A protein surface that mixes oily side chains with exposed backbone sets a binder two tasks: cover the first and offer hydrogen bonds to the second. This site on the bacterial toxin CcdB posed that problem to a nanobody. All structures and outcomes here were computed by a prediction model, and real binding may differ.

The CcdB target: MAQFDIYANPDKAQRTAFPWCVDMQSDLLGVLPTRLVMPLTTQKYLPPKAPRRLCPPVHWEGETFFALPQMTSPFRVKDLGTAKGNVRIASNDLVAALDAVISGV

The starting nanobody: EVQLVESGGGLVQPGGSLRLSCAASGFDFDLYLMSWVRQAPGKGLEWVATIFFTSEFTDYVDSVKGRFTISRDNAKKSLYLQMNSLRAEDTAVYYCAKRLLNPKILGSRGQGTLVTVSS

The predicted pose of the binder on its target:
């Protein structure tokens, strides 16, 4: 597992609205039993007034999804399953989105 | 500061109806999923319903489907629960809650409003 690894949402009931989740946790914290996980949503489920910096687009497997940093929460490593890839190419936007939640800008 | 204030609870007979309200302040209400959860006397918390960023997408625990309707008014920063065909087992303190992705983690919630369904 690595920072910016992307997973299918481990909660099957949520997968229609939140099909993918991204591990935002630093690799330096890889010994912890939990990861900080950010959901990706589709255009259909995106909040109508979401600011671009807060909910940036993330391209994955030929589709565009949108980050929801405000819904980021910890998950146990054993609950995440197998990573389906890595979205480090979007890392700057994803980190900035999480920073917007923390700083309020 | 984040505030959630529930209201509208009370004593009602089986088969009756109540409408709960939750006034939210101190956060960007329309950017969060919201839920109602309840706690029956001597029991743990039970999830009741969740509503997405608009009223278009909702989900309910099986025991309340067809009887309860969750809704929200983003302009008024308010969450609602319309409860019809109430049963004794619906007796609980009802809380509104701001949700995060992990369903096992309850975010901020209010002090709750008591619903008693009794003959």
């Amino acid at each position: 597992m690595a920072q910016f690894d992307i997973y299918a949402n481990p909660d099957k009931a949520q997968r229609t609205a939140f099909p993918w989740c991204v591990d935002m946790q630093s690799d330096l914290l890889g010994v912890l039993p939990t990861r900080l996980v950010m959901p990706l949503t589709t255009q259909k489920y995106l909040p109508p007034k979401a600011p671009r910096r807060l909910c940036p687009p993330v391209h994955w497997e030929g589709e565009t999804f949108f980050a929801l940093p405000q819904m980021t929460s910890p998950f146990r490593v054993k609950d995440l399953g197998t990573a389906k890839g890595n979205v480090r190419i979007a890392s700057n936007d994803l980190v900035a989105a999480l920073d917007a939640v923390i700083s309020g800008v | 500061e984040v505030q959630l204030v529930e209201s509208g609870g009370g004593l009602v007979q089986p088969g009756g109806s109540l409408r709960l309200s939750c006034a939210a302040s101190g956060f960007d209400f329309d950017l969060y999923l919201m839920s109602w959860v309840r706690q029956a006397p001597g029991k743990g918390l039970e999830w009741v319903a969740t509503i997405f960023f608009t009223s278009e997408f909702t989900d309910y625990v099986d025991s309340v489907k067809g009887r309860f309707t969750i809704s929200r008014d983003n302009a008024k920063k308010s969450l609602y629960l319309q409860m019809n065909s109430l049963r004794a087992e619906d007796t609980a303190v009802y809380y509104c809650a701001k949700r995060l992705l992990n369903p096992k983690i309850l975010g901020s919630r209010g002090q709750g409003t008591l619903v008693t369904v009794s003959s």

Numbering runs sequentially along each chain, with no antibody scheme. Every change was made to the current lead, initially the starting nanobody, within its binding loops CDR1, CDR2 and CDR3.

The first step, p.Tyr32Lys, replaced a CDR1 ring that rested against the target's Gln70. It ranked far worse, and the model could not place the nanobody reliably. A flexible, charged chain was probably a poor substitute for the flat ring.

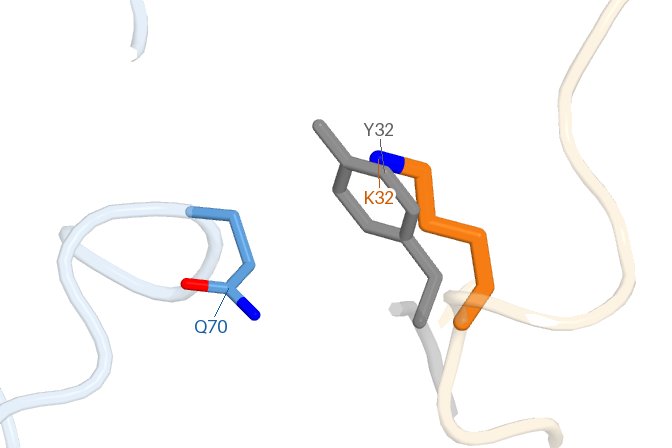
The change p.Tyr32Lys beside target Gln70, with the old side chain gray, the new one orange and the target blue. Throughout, dashed lines are the polar contacts of just the one model drawn; the description keeps to bonds found in a majority of the models.

Next, p.Leu33Val shortened a CDR1 side chain touching the target's Phe18 and Met71. The ranking held about level, and the current lead stayed. Val33 reached only Met71, which binder Phe53 no longer touched, while binder Arg99 gained a hydrogen bond to target Gln14. The losses and gain may have cancelled out.

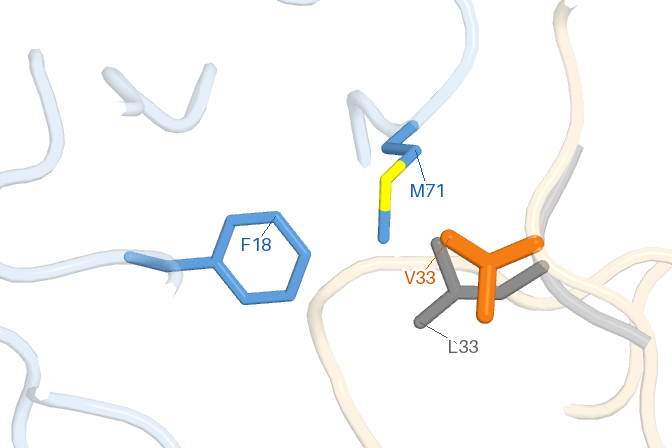
The change p.Leu33Val with target Phe18 and Met71.

Step three paired p.Tyr32Ser, removing the ring on target Gln70, with p.Leu101Trp in CDR3. Leu101 lay against the target's Phe18, Pro39 and Phe75, its backbone hydrogen-bonding to Gln14 and Met71. Predicted binding was far weaker, with no dependable arrangement of the complex. The lost ring, tryptophan's bulk or both could have been responsible.

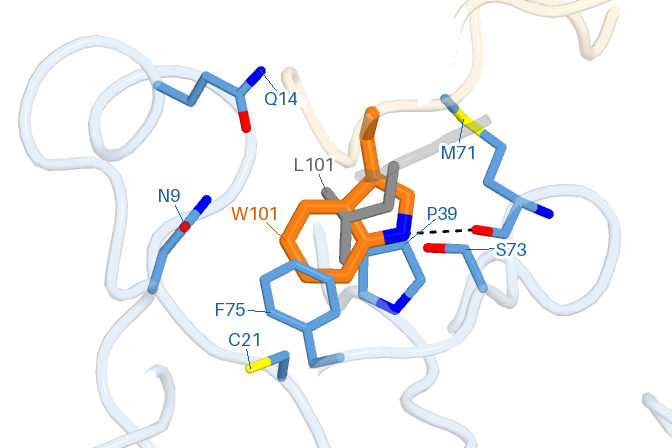
The change p.Leu101Trp among target Pro39, Met71 and Phe75.

Then came p.Phe52Ser with p.Leu100Gly. Phe52 in CDR2 covered the target's Ala17, Phe18 and Tyr45, and Leu100 in CDR3 met target Ser73. The pair ranked worse, and its placement was uncertain. Both changes removed nonpolar surface, a plausible cost.

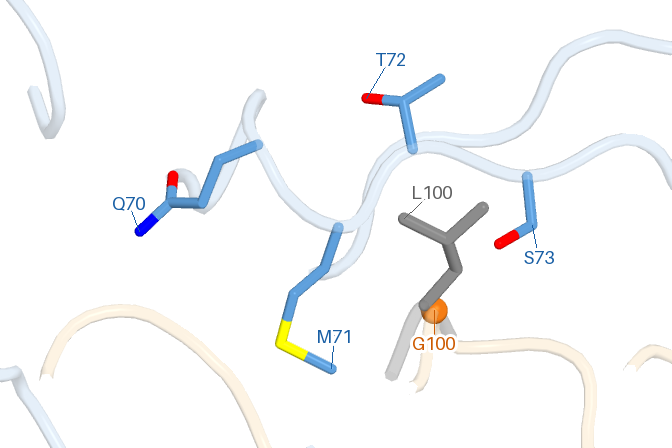
The change p.Leu100Gly beside target Gln70 through Ser73.

In CDR2, p.Phe57Gln exchanged a ring lying on the target's Lys44 and Tyr45 for an amide. Predicted binding was about the same, and the change was not kept. Gln57 still touched Tyr45, suggesting that a ring was optional here.

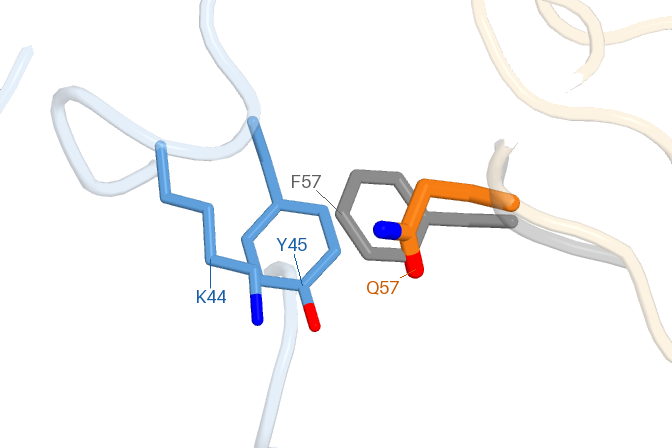
The change p.Phe57Gln with target Lys44 and Tyr45.

Step six combined p.Phe53Gln and p.Pro103Ala. Phe53 in CDR2 sat among the target's Tyr45, Pro47, Leu68 and Met71, while Pro103 in CDR3 touched target Asp11. The changes were predicted to destabilize the complex greatly, and no clear binding mode emerged. An amide may have suited that oily patch poorly, or CDR3 may have missed proline's stiffness.

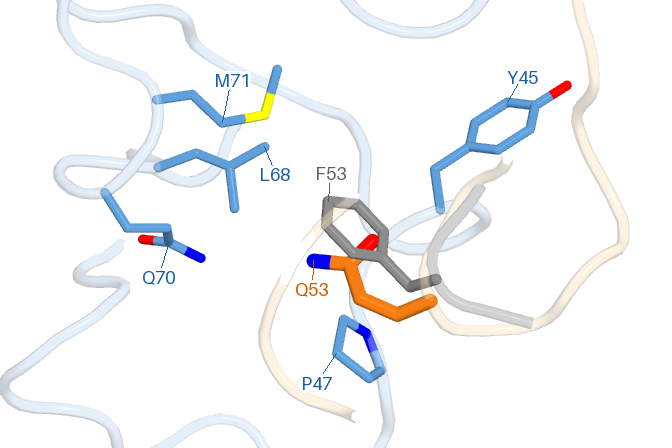
The change p.Phe53Gln among target Tyr45, Pro47, Leu68 and Met71.

Within CDR3, p.Pro103Glu and p.Ile105Leu altered residues touching the target's Asp11 and Pro74, respectively. This design ranked far worse and could not be positioned with confidence. Repulsion between the new glutamate and Asp11 is one possible reason, though neither change was tested alone.

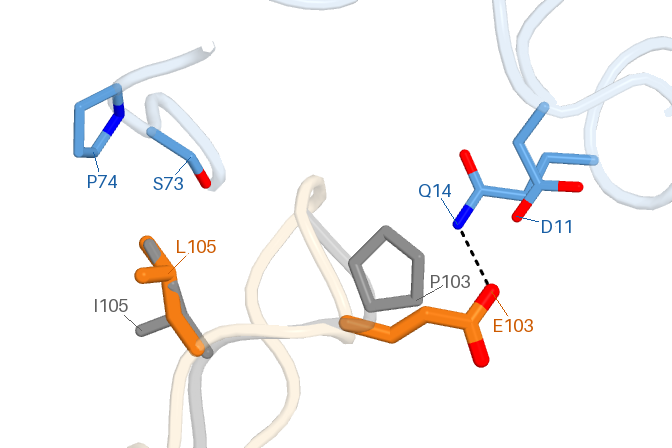
The changes p.Pro103Glu and p.Ile105Leu near target Asp11 and Pro74.

Step eight introduced two aromatics, p.Leu33Tyr and p.Leu101Trp, in place of leucines that both contacted the target's Phe18 and Met71. The nanobody was predicted to bind far more weakly, without a trustworthy structure. Both designs containing Trp101 had now fared badly, hinting that it was too large, although each carried another change.

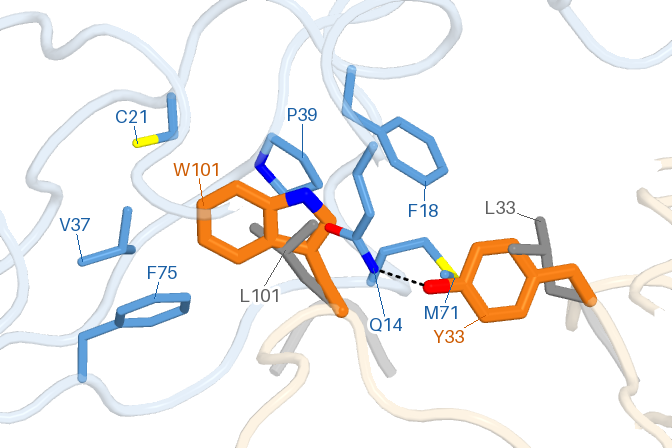
The changes p.Leu101Trp and p.Leu33Tyr with target Phe18, Pro39, Met71 and Phe75.

The same two leucines, flanking target Phe18 and Met71, were then changed by p.Leu33Pro and p.Leu101Phe. The result ranked far better and became the current lead. Pro33 touched only Met71. Phe101 kept the backbone hydrogen bond to Met71 and nestled among the target's Asn9, Phe18, Cys21, Val37, Pro39, Met71 and Phe75. Fuller occupation of this largely nonpolar pocket is a likely explanation, but proline may also have helped by shaping CDR1.

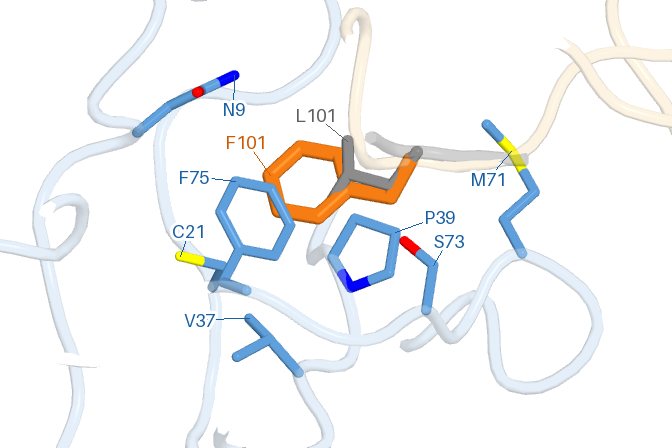
The change p.Leu101Phe among target Cys21, Val37, Pro39 and Phe75.

Step ten applied p.Pro33Ile and p.Phe53Leu. Pro33 touched target Met71, and Phe53 now contacted the target's Phe18, Tyr45, Pro47, Leu68 and Met71. A large destabilization was predicted. Ile33 reached both Phe18 and Met71, but Leu53 held only Pro47 and Leu68. Binder Thr54 and Phe57 lost target Pro48 and Lys44, respectively, although binder Phe52 picked up target Gln14. The smaller residue at 53 may have unseated CDR2.

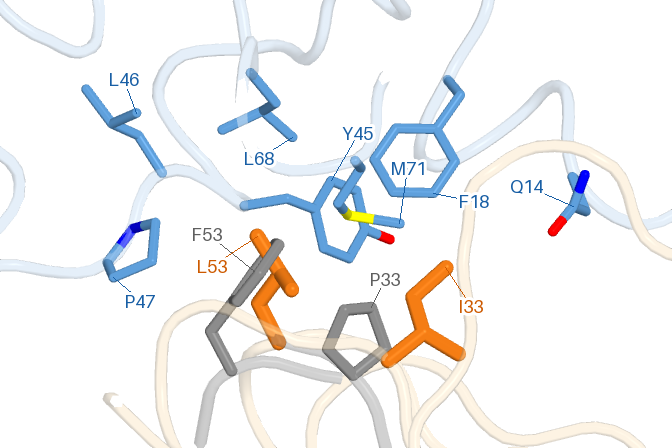
The changes p.Phe53Leu and p.Pro33Ile with target Phe18, Tyr45, Pro47, Leu68 and Met71.

In CDR1, p.Asp30Ser removed a charge that only grazed the target's Pro47 and Lys49. It ranked about the same and was set aside. Ser30 brushed target Pro47 and Pro48, apparently too lightly to matter.

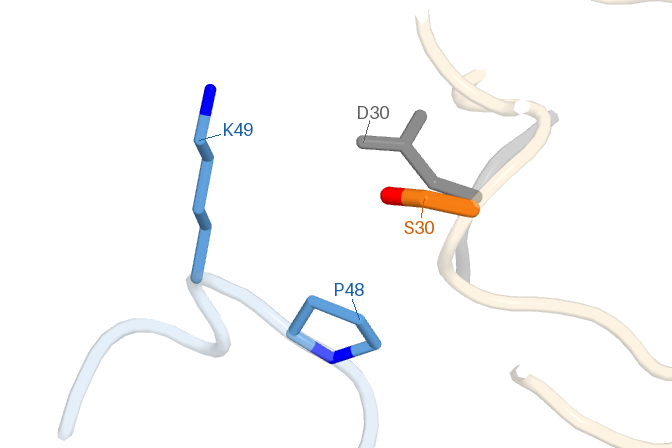
The change p.Asp30Ser near target Pro48 and Lys49.

Step twelve, p.Phe53Glu, put an acid in place of the ring between the target's Phe18, Tyr45, Pro47, Leu68 and Met71. Binding was predicted to be far weaker, and the model found no convincing fit. Burying a charge among these mostly oily neighbors was probably costly, as was losing the ring.

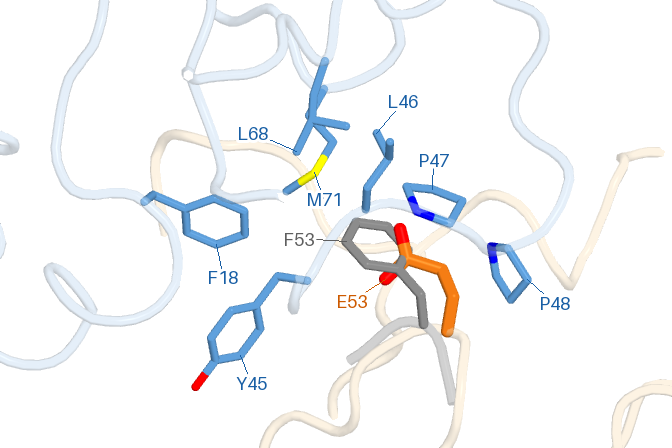
The change p.Phe53Glu among target Phe18, Tyr45, Pro47 and Leu68.

Next were p.Pro33Val and p.Arg99Asp. Pro33 rested on target Met71, which Arg99 in CDR3 scarcely reached. The variant ranked far worse, with its orientation unresolved. Valine at 33 had been tolerated in the starting design, so suspicion falls on the charge reversal, but losing proline could also have mattered.

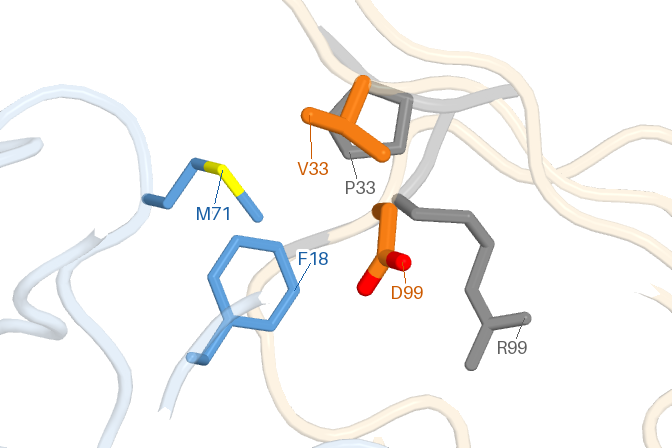
The changes p.Pro33Val and p.Arg99Asp with target Phe18 and Met71.

Step fourteen, p.Ser55Asn, altered a CDR2 residue with no consistent target contact. It was predicted to stabilize the complex and joined the current lead. Asn55 made no lasting contact either, so the contacts do not explain the gain.

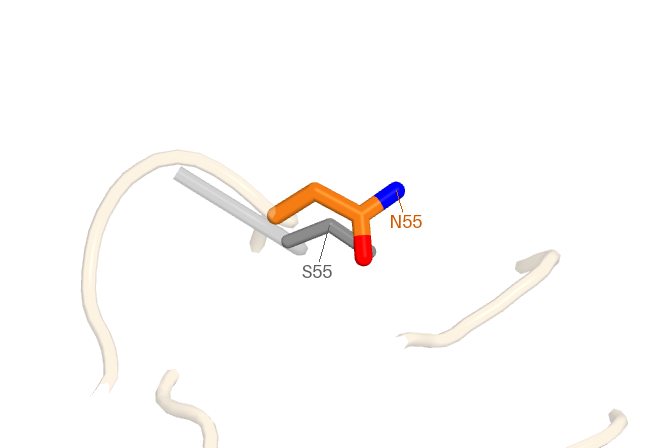
The change p.Ser55Asn, with no target residue close enough to draw.

Two glycines followed, p.Leu31Gly and p.Arg99Gly. Leu31 in CDR1 leaned on the target's Pro47 and Gln70 and hydrogen-bonded to Gln70 through its backbone, while Arg99 skimmed target Met71. The design ranked far worse and gave no reliable complex. Glycine may have both removed packing and loosened the loops.

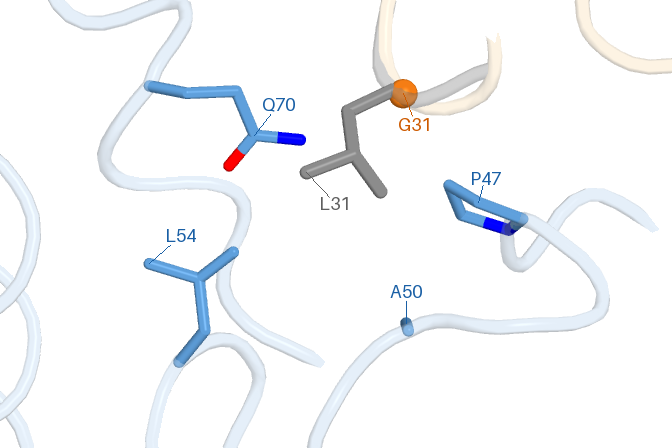
The change p.Leu31Gly, laid onto the earlier design's pose, with target Pro47, Ala50, Leu54 and Gln70.

In CDR3, p.Asn102Phe replaced a residue that touched target Phe75 and hydrogen-bonded to target Ser73 and the backbone of Pro74. Far weaker binding was predicted. Phe102 lay against target Asp11 and Phe75 but made neither bond. Binder Leu100 lost its contact with target Met71, binder Phe101 lost its backbone bond to that residue, and the salt bridge from binder Lys104 to target Asp79 disappeared. Asparagine had probably kept the loop aligned.

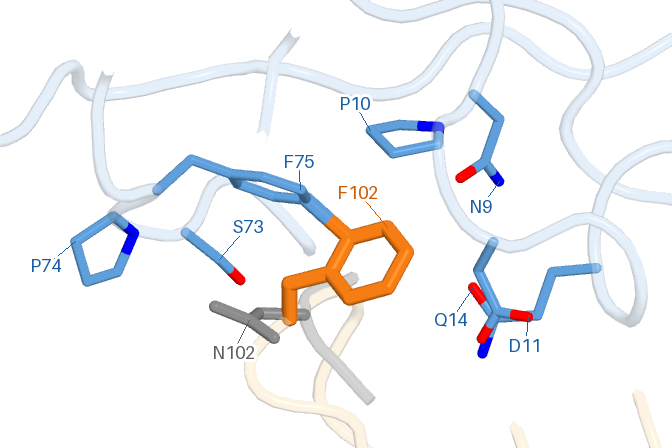
The change p.Asn102Phe near target Asp11, Ser73, Pro74 and Phe75.

Step seventeen, p.Phe101Tyr, added a hydroxyl to the ring in the pocket around target Cys21, Val37 and Pro39. It ranked worse. Tyr101 nevertheless kept every contact and added a hydrogen bond to target Asn9. That bond may not have repaid the cost of stripping water from the hydroxyl.

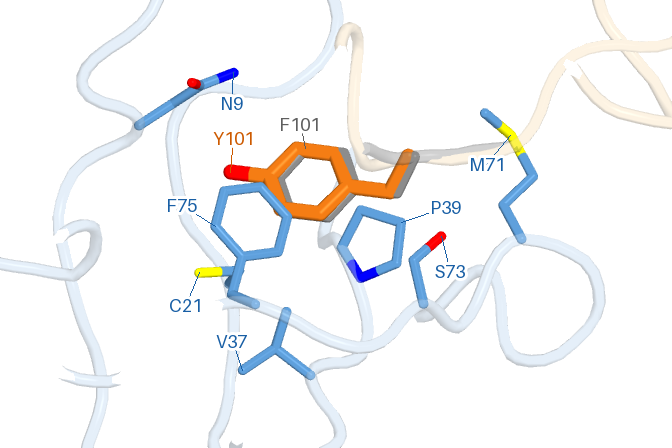
The change p.Phe101Tyr with target Asn9, Cys21, Val37 and Pro39.

Step eighteen combined p.Asp30Ser with p.Phe52Tyr. Asp30 grazed the target's Pro47 and Lys49, and Phe52 covered its Ala17, Phe18 and Tyr45. The pair was predicted to bind more tightly and was carried forward. Both new residues kept the same partners, leaving no obvious explanation. Since p.Asp30Ser alone had been neutral in an earlier lead, the tyrosine is the likelier contributor.

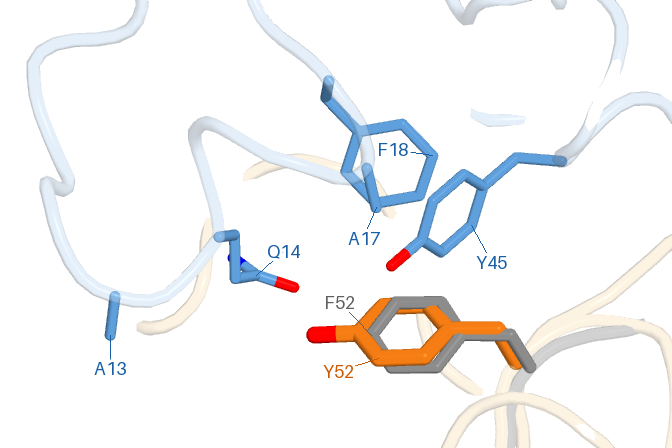
The change p.Phe52Tyr beside target Ala17, Phe18 and Tyr45.

That design was the best overall, carrying p.Asp30Ser, p.Leu33Pro, p.Phe52Tyr, p.Ser55Asn and p.Leu101Phe. It ranked far better than the start, and its interface was predicted with confidence.

The final nanobody: EVQLVESGGGLVQPGGSLRLSCAASGFDFSLYPMSWVRQAPGKGLEWVATIYFTNEFTDYVDSVKGRFTISRDNAKKSLYLQMNSLRAEDTAVYYCAKRLFNPKILGSRGQGTLVTVSS

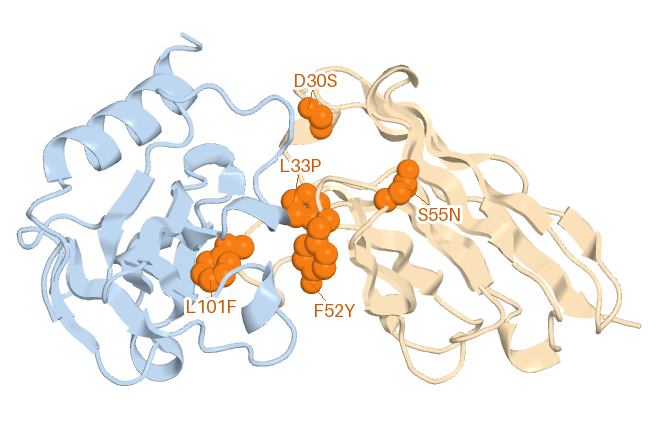
The whole final complex, with the target pale blue, the binder pale orange and side chains that differ from the start as orange spheres.

For this site, the predictions favor two phenylalanine anchors on the binder: Phe101 in the pocket lined by target Cys21, Val37, Pro39 and Phe75, and Phe53 against target Phe18, Pro47, Leu68 and Met71. They also favor binder Asn102 and the CDR3 hydrogen bonds to target Met71, Ser73 and Pro74. Around that core, the preferred binder had Leu31 and Tyr32 on target Gln70, a compact proline at 33, an aromatic at 52 and, for unclear reasons, asparagine at 55. Binder positions 30 and 57 tolerated neutral polar replacements.

On the binder, the predictions argue against lysine at 32, an acid at 53, a hydroxyl on the ring at 101 and a bulky ring at 102. Tryptophan at 101 and the loss of Arg99 or Pro103 also looked unfavorable, though only in paired changes. Overall, they favor filling the target's oily pockets with nonpolar rings of the right size while preserving the hydrogen bonds beside them.